# Exploring a minibinder for isoquinoline 1-oxidoreductase

The target is the alpha subunit of isoquinoline 1-oxidoreductase.

Target sequence: MHKQEPITFHVNGVPVSLDIAADAPLLNVLRNDLCLNGPKFGCGLGECGACTVLVDGVAARSCVIPLAGVAARHVTTLDGLEQDGRLDPVQQAFIDEQGAQCGYCLNGMIMTIKALLLRSPTPSEDEIRHELDFNLCRCGTHVEILRAALRAVELQRGRQ

Starting binder sequence: GPDDPIYQYYAEEAVRQYELAHGPVDDEESIDKALEEMLRRFPPKLREEAREAFLDYIEERRNQ

In silico complex, binder last:
């Protein structure tokens, strides 16, 4: 008798093993089975960015990735960016400059900028603009978002 | 590699997002541009594997 094996991966540094359908959307597993509320359900089609997480440091739209797609990988959600009781510089920067706007857009922007800073710690303003345009679905607040991204670079540098 | 499910989803996403913004990914220029946009999202050490997966996905699309 052939039976699906549990799917094992890491979430925010913690190993998990789940006996859940391999084709279950990763977003649903993160929110419902693991109770992680950082990634948000938005369009459900991989288009808006509200569901963005990191998989091995790369930004990924969790609503269109099946659970099997992250087997043996490391998933990071917004919930896992805080370390030692301190917010990540990107989280802090968006709080400082955005005033806690919509949580759906905020998750997508924070995770997208975090992914950028992991691969390019001192991005140019043009690089930041390009990254934000790719992942923004409905934004009339580009100035505030750009300021937050630039502030994140400053905060990261100040923490050394 | 190209057999890794997550890279298949990255390639599919890259093509879908490019097509939403710019039109079909169906000629050498559009393929090169979509690939360039995809690779920017990866750290340098992962880009060769991501490139391979993207090109394999494009080849699969052409053979359907």

All structures and outcomes here are computed rather than measured, so read every effect on binding as a prediction.

## 1. p.Tyr10Phe + p.Pro43Lys

Is this mutant a stronger or a weaker candidate than the starting design?

Prediction: Stronger, it seems. In the binder's first helix, Tyr10 rests against target Val58 and Ala60, while Phe10 meets target Val55 and Val58. Dropping the hydroxyl may suit this nonpolar patch. In a binder loop, Lys43 leans on target Arg119, which proline only grazes. Either mutation could be responsible, and both carry forward.

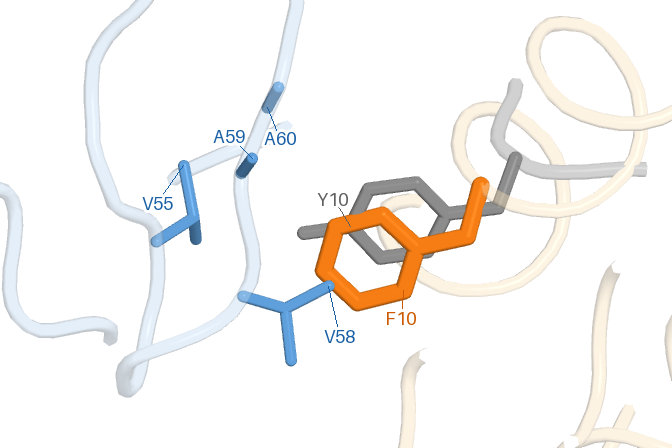
The p.Tyr10Phe site, with the old side chain gray, the new one orange, and target Val55, Val58 and Ala60 blue. Dashes in these pictures mark polar contacts in a single prediction; some don't hold up in repeat predictions, and the text doesn't count them.

## 2. p.Ile6Leu + p.Gln17Arg

Your budget covers only mutants that improve binding. Does this one qualify?

Prediction: It qualifies; modelled binding goes up. In the first helix, binder Leu6 keeps isoleucine's contacts with target Val55, Ile65 and Arg73 and adds Gly69, suggesting a better fit. Binder Arg17, like glutamine, lies against target Phe134, though its positive charge sits near target Arg61. Both mutations are kept.

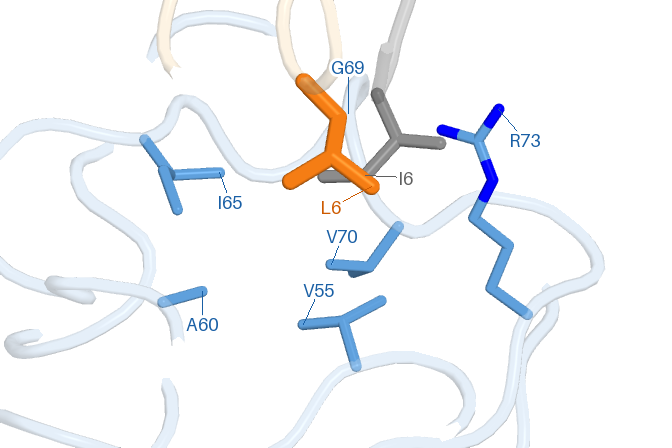
The p.Ile6Leu site with target Val55, Ile65, Gly69 and Arg73.

## 3. p.Phe42Val + p.Leu46Trp

Is this mutant worth pursuing for binding?

Prediction: Yes, it is expected to bind better. Binder loop position 42 gives up its contact with target Val58. In the third helix, Trp46 settles against target Asp56 and Val58, which leucine hardly reaches, so the broad ring may take over that job. Binder Tyr9 also gains a hydrogen bond to the backbone of target Arg61. Both mutations carry forward.

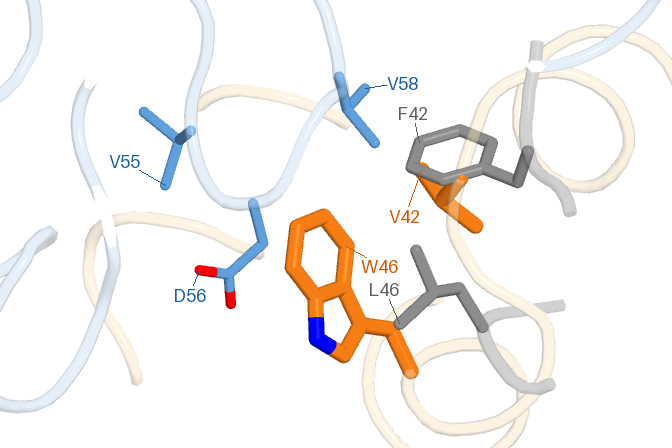
The p.Phe42Val + p.Leu46Trp sites with target Val55, Asp56 and Val58.

## 4. p.Tyr7Leu + p.Arg17Ala + p.Glu37Ile

Would these mutations tighten or loosen the grip on the target?

Prediction: Loosen it greatly. Binder Ala17 still touches target Phe134 but loses arginine's salt bridge to target Glu131. In the second helix, Ile37 loses glutamate's hydrogen bond to target His130, while binder position 7 gives up a faint contact with target Arg73. The missing polar links plausibly matter, and the best design so far stands.

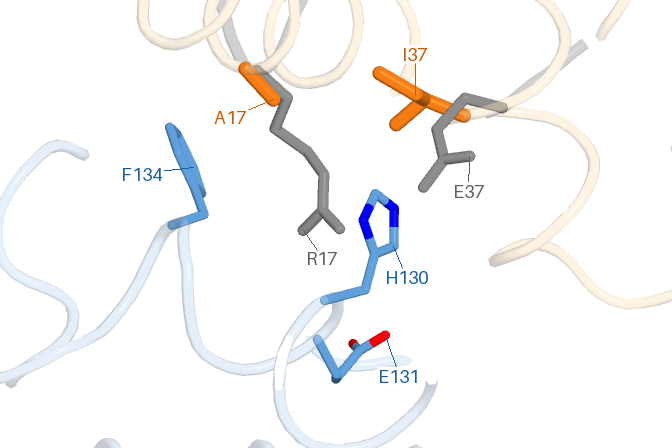
The p.Arg17Ala + p.Glu37Ile sites with target His130, Glu131 and Phe134.

## 5. p.Tyr9Arg + p.Arg41Asp + p.Lys43Trp

What do these mutations do to binding?

Prediction: They severely impair it and are dropped. The mutant cannot be placed reliably, so only the old contacts offer clues. Binder Tyr9 covers target Ala60, Arg61, Val64 and Ile65, a largely nonpolar surface that may suit arginine poorly. Binder Arg41, near target Arg119, and binder Lys43, on target Asp56, change too, so the cause is unresolved.

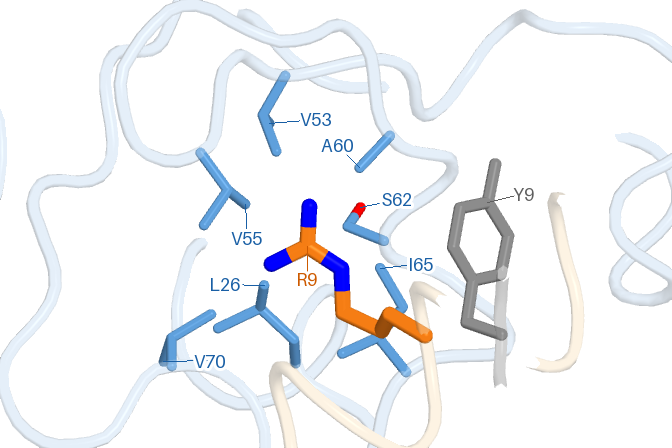
The p.Tyr9Arg mutation laid onto the earlier pose, with target Val55, Ala60 and Ile65.

## 6. p.Leu6Val + p.Tyr7Leu

Is this mutant a stronger or a weaker candidate than the best design so far?

Prediction: Weaker, it seems. Binder Val6 still meets target Gly69 and Arg73 but no longer Val55, probably because it is one carbon shorter than leucine. Binder Leu7 loses tyrosine's glancing contact with target Arg73. Neither mutation is kept.

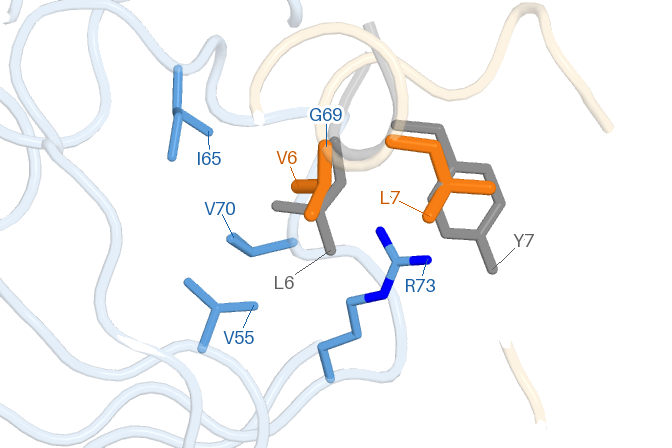
The p.Leu6Val + p.Tyr7Leu sites with target Val55, Gly69 and Arg73.

## 7. p.Phe10Tyr + p.Arg17Gln + p.Trp46Lys

If only improved binding earns a place in the budget, does this mutant qualify?

Prediction: It doesn't; computed binding falls sharply. Binder Lys46 loses tryptophan's hold on target Asp56 and Val58, and binder Gln17 lacks the salt bridge to target Glu131. Binder Tyr10 still meets target Val58. The binder also shifts, perhaps because two separate anchors weaken together. The mutant is set aside.

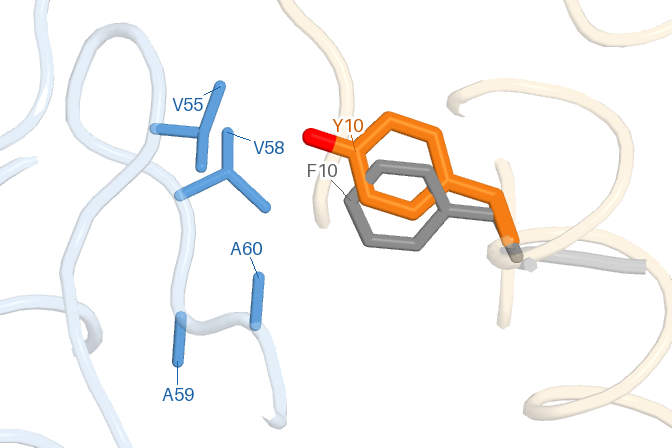
The p.Phe10Tyr site with target Val55, Val58 and Ala60.

## 8. p.Leu6Tyr + p.Arg16Ile

Is this pair worth pursuing?

Prediction: No, it is expected to bind far worse, and no dependable arrangement emerges. Tyrosine may be too bulky for the space binder Leu6 fills among target Val55, Gly69 and Arg73. Replacing binder Arg16, which reaches from the first helix to target Glu47, could also contribute. Neither mutation stays.

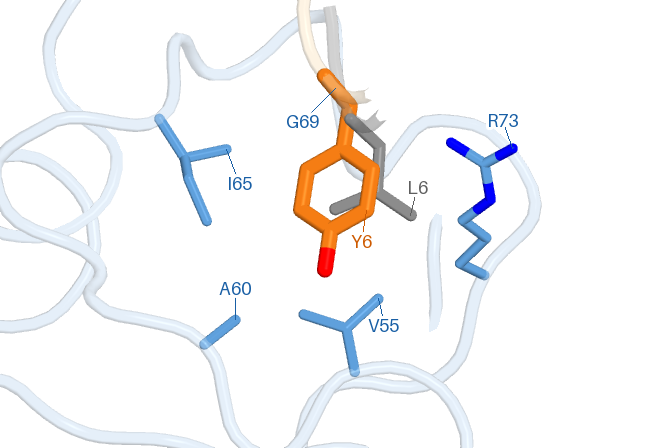
The p.Leu6Tyr mutation laid onto the earlier pose, with target Val55, Gly69 and Arg73.

## 9. p.Leu6Gln + p.Tyr9Met

Would this pair tighten or loosen the grip?

Prediction: Loosen it greatly, leaving the binder's placement uncertain. Binder Gln6 puts a polar amide where leucine meets target Val55. Binder Met9 lacks tyrosine's ring and the hydroxyl that can bond to the backbone of target Arg61. Either could be costly, and both are discarded.

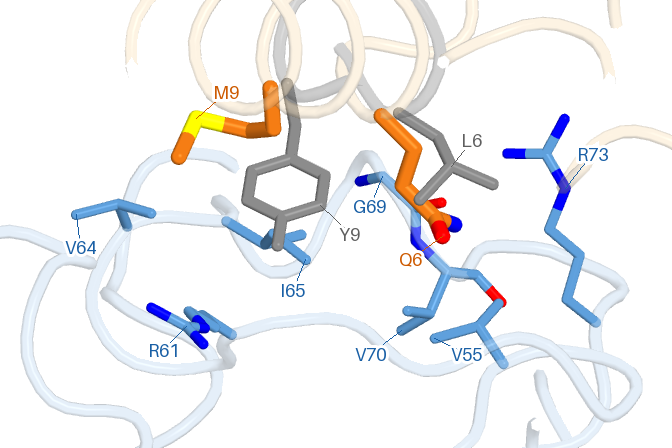
The p.Leu6Gln + p.Tyr9Met mutations laid onto the earlier pose, with target Val55, Arg61 and Ile65.

## 10. p.Glu13Tyr + p.Arg17Phe

How do these mutations affect binding?

Prediction: They impair it heavily and are not kept. In the best design so far, binder Glu13 and Arg17 form salt bridges from the first helix to target Arg61 and Glu131, respectively. Neutral aromatic rings cannot supply those charges. That is a plausible cause, though the mutant yields no trustworthy complex to inspect.

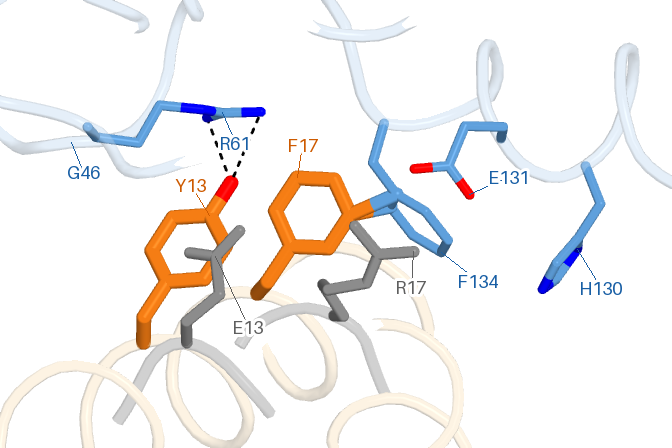
The p.Glu13Tyr + p.Arg17Phe sites with target Arg61, Glu131 and Phe134.

## 11. p.Arg40Trp + p.Lys43His

Does this pair make a stronger or a weaker candidate?

Prediction: Neither; it seems equivalent. In the binder's second helix, Trp40 lies against target Leu116 and Arg119, whereas arginine only brushes the latter. Binder His43 keeps the contact with target Asp56. Binder Lys45 gains a salt bridge to that aspartate as binder Glu13 loses its bridge to target Arg61, so gains and losses may cancel. The best design so far stands.

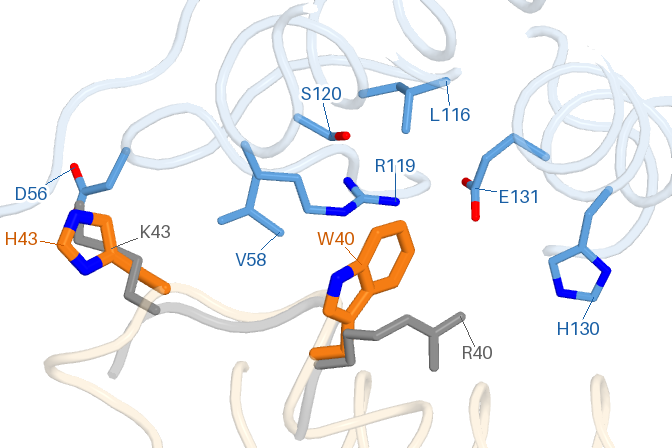
The p.Arg40Trp + p.Lys43His sites with target Asp56, Leu116 and Arg119.

## 12. p.Tyr9His + p.Phe10Tyr

Does this mutant qualify for a budget reserved for better binding?

Prediction: It doesn't; modelled binding drops steeply. Binder His9 keeps only target Ile65 from tyrosine's broad footprint and loses the backbone hydrogen bond, suggesting that the smaller ring falls short. Binder Tyr10 touches target Ala60 as well as Val58, but binder Trp46 slips off that valine. Neither mutation carries forward.

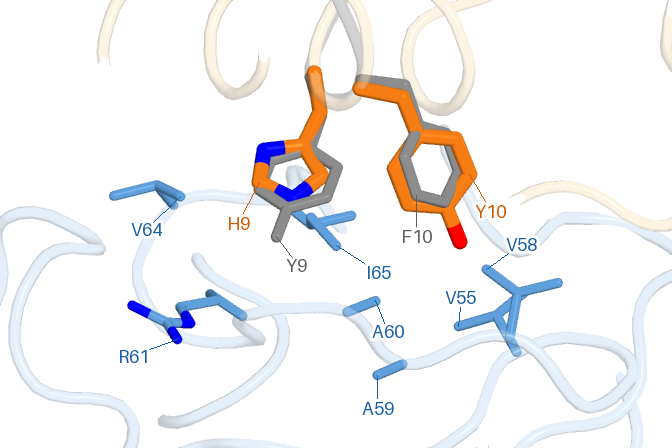
The p.Tyr9His + p.Phe10Tyr sites with target Val58, Ala60, Arg61 and Ile65.

## 13. p.Arg17Ile + p.Trp46His

Is this mutant worth following up for binding?

Prediction: No, it is expected to bind much worse and is dropped. Its contacts cannot be modelled with confidence. By inference, binder Ile17 cannot replace arginine's charge pairing with target Glu131, and binder His46 offers less surface than tryptophan for covering target Asp56 and Val58.

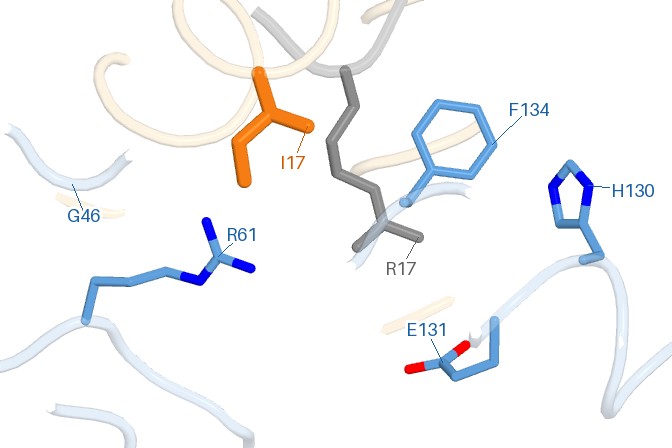
The p.Arg17Ile site with target Arg61, Glu131 and Phe134.

## 14. p.Leu6Ala + p.Arg40Gln

Would the grip tighten or loosen with these mutations?

Prediction: It loosens greatly, with no reliable bound position. Binder Arg40 only skims target Arg119, whereas binder Leu6 nestles against target Val55, Gly69 and Arg73. Trimming leucine to a methyl group is the likelier cause, though this mutant does not isolate it. Both mutations are discarded.

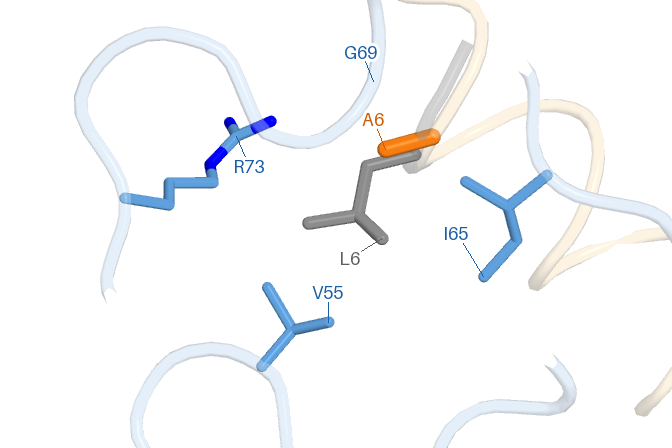
The p.Leu6Ala mutation laid onto the earlier pose, with target Val55, Gly69 and Arg73.

## 15. p.Glu12Arg + p.Ala21Lys + p.Arg40Glu

What does this combination do to binding?

Prediction: It enhances binding. Binder Ala21, in the first helix, has no lasting target contact, but Lys21 stretches across target His130 and Phe134 and forms a salt bridge with Asp133. Binder Arg12 grazes target Val64, which glutamate does not, and position 40 still only brushes target Arg119. The contacts point toward the lysine, although the charge reversals could also matter. All three mutations carry forward.

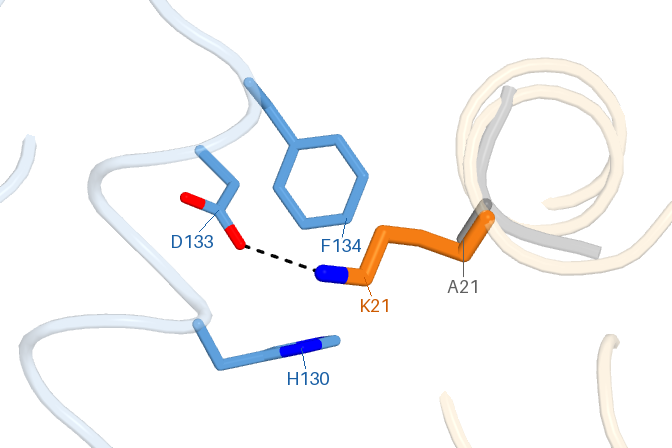
The p.Ala21Lys site with target His130, Asp133 and Phe134.

## 16. p.Leu6Ala + p.Lys43Met

Is this a stronger or a weaker candidate than the best design so far?

Prediction: Far weaker, it seems. Binder Ala6 retains target Gly69 but loses Val55 and Arg73, again suggesting that reach matters here. Binder Met43 hardly meets target Asp56 and lacks lysine's hydrogen bond to its backbone. Binder Glu13 also loses its salt bridge. Neither mutation is kept.

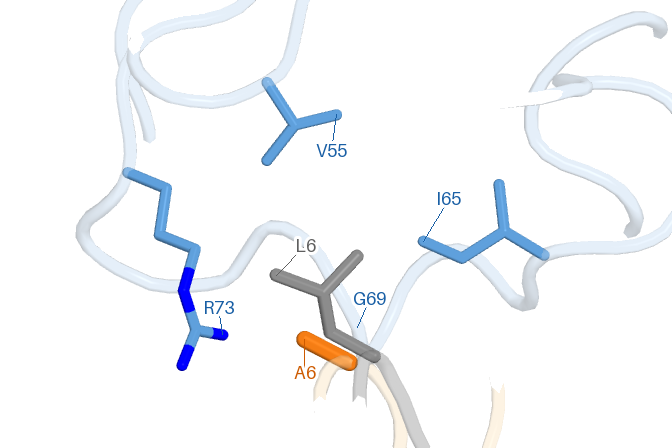
The p.Leu6Ala site with target Val55, Gly69 and Arg73.

## 17. p.Arg16Thr + p.Leu20Met

You can fund only gains in binding. Does this mutant qualify?

Prediction: It doesn't; computed binding goes down. In the binder's first helix, Thr16 and Met20 both rest on target Phe134, which binder Leu20 only skims. However, arginine's contact with target Glu47 disappears, binder Lys21 leaves target Phe134, and binder Glu13 loses its bridge to target Arg61. These losses appear to outweigh the new packing, and the mutant is set aside.

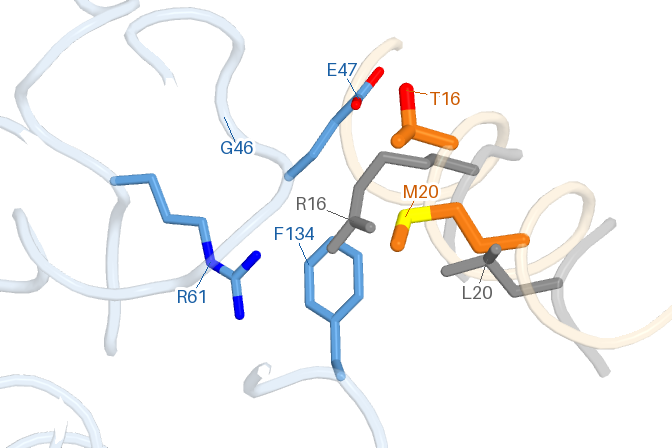
The p.Arg16Thr + p.Leu20Met sites with target Glu47, Arg61 and Phe134.

## What this target wants from a binder

The best design overall is mutant 15, which is predicted to bind far better than the start and has a confidently modelled interface. It carries p.Ile6Leu + p.Tyr10Phe + p.Glu12Arg + p.Gln17Arg + p.Ala21Lys + p.Arg40Glu + p.Phe42Val + p.Pro43Lys + p.Leu46Trp.

Final binder sequence: GPDDPLYQYFAREAVRRYELKHGPVDDEESIDKALEEMLERVKPKWREEAREAFLDYIEERRNQ

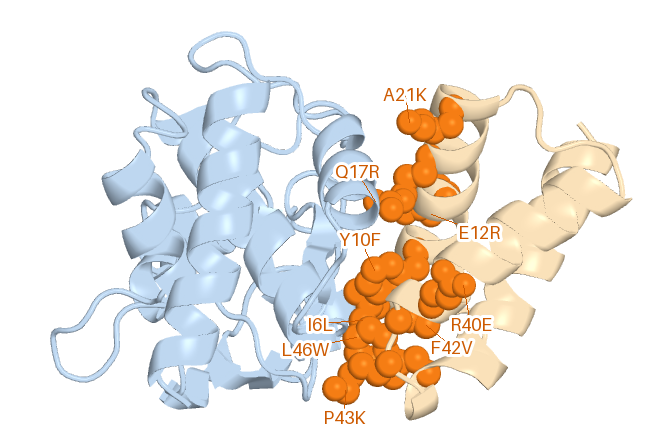
The whole final complex, with the target pale blue, the binder pale orange and side chains that differ from the start as orange spheres.

Every mutant combines mutations, so preferences at single positions are inferences. The predictions favor a nonpolar center built mostly on the binder's first helix: leucine at 6 against target Val55, and tyrosine at 9 spanning target Ala60, Val64 and Ile65 while bonding to the Arg61 backbone. Binder Phe10 and Trp46 add aromatic cover over target Val58.

Around that center, they favor complementary charges: binder Asp4, Glu13, Arg17 and Lys21 pair with target Arg73, Arg61, Glu131 and Asp133, respectively. The long side chains at 17 and 21 also lie on target Phe134, while binder Glu37 and Lys43 hydrogen-bond to target His130 and the Asp56 backbone.

The predictions disfavor designs that make binder position 6 smaller, polar or aromatic, replace binder Tyr9 or Trp46, or remove the charges at 13 and 17. Extra packing from positions 20 or 40 brings no predicted gain in mutants that also lose the salt bridge to target Arg61.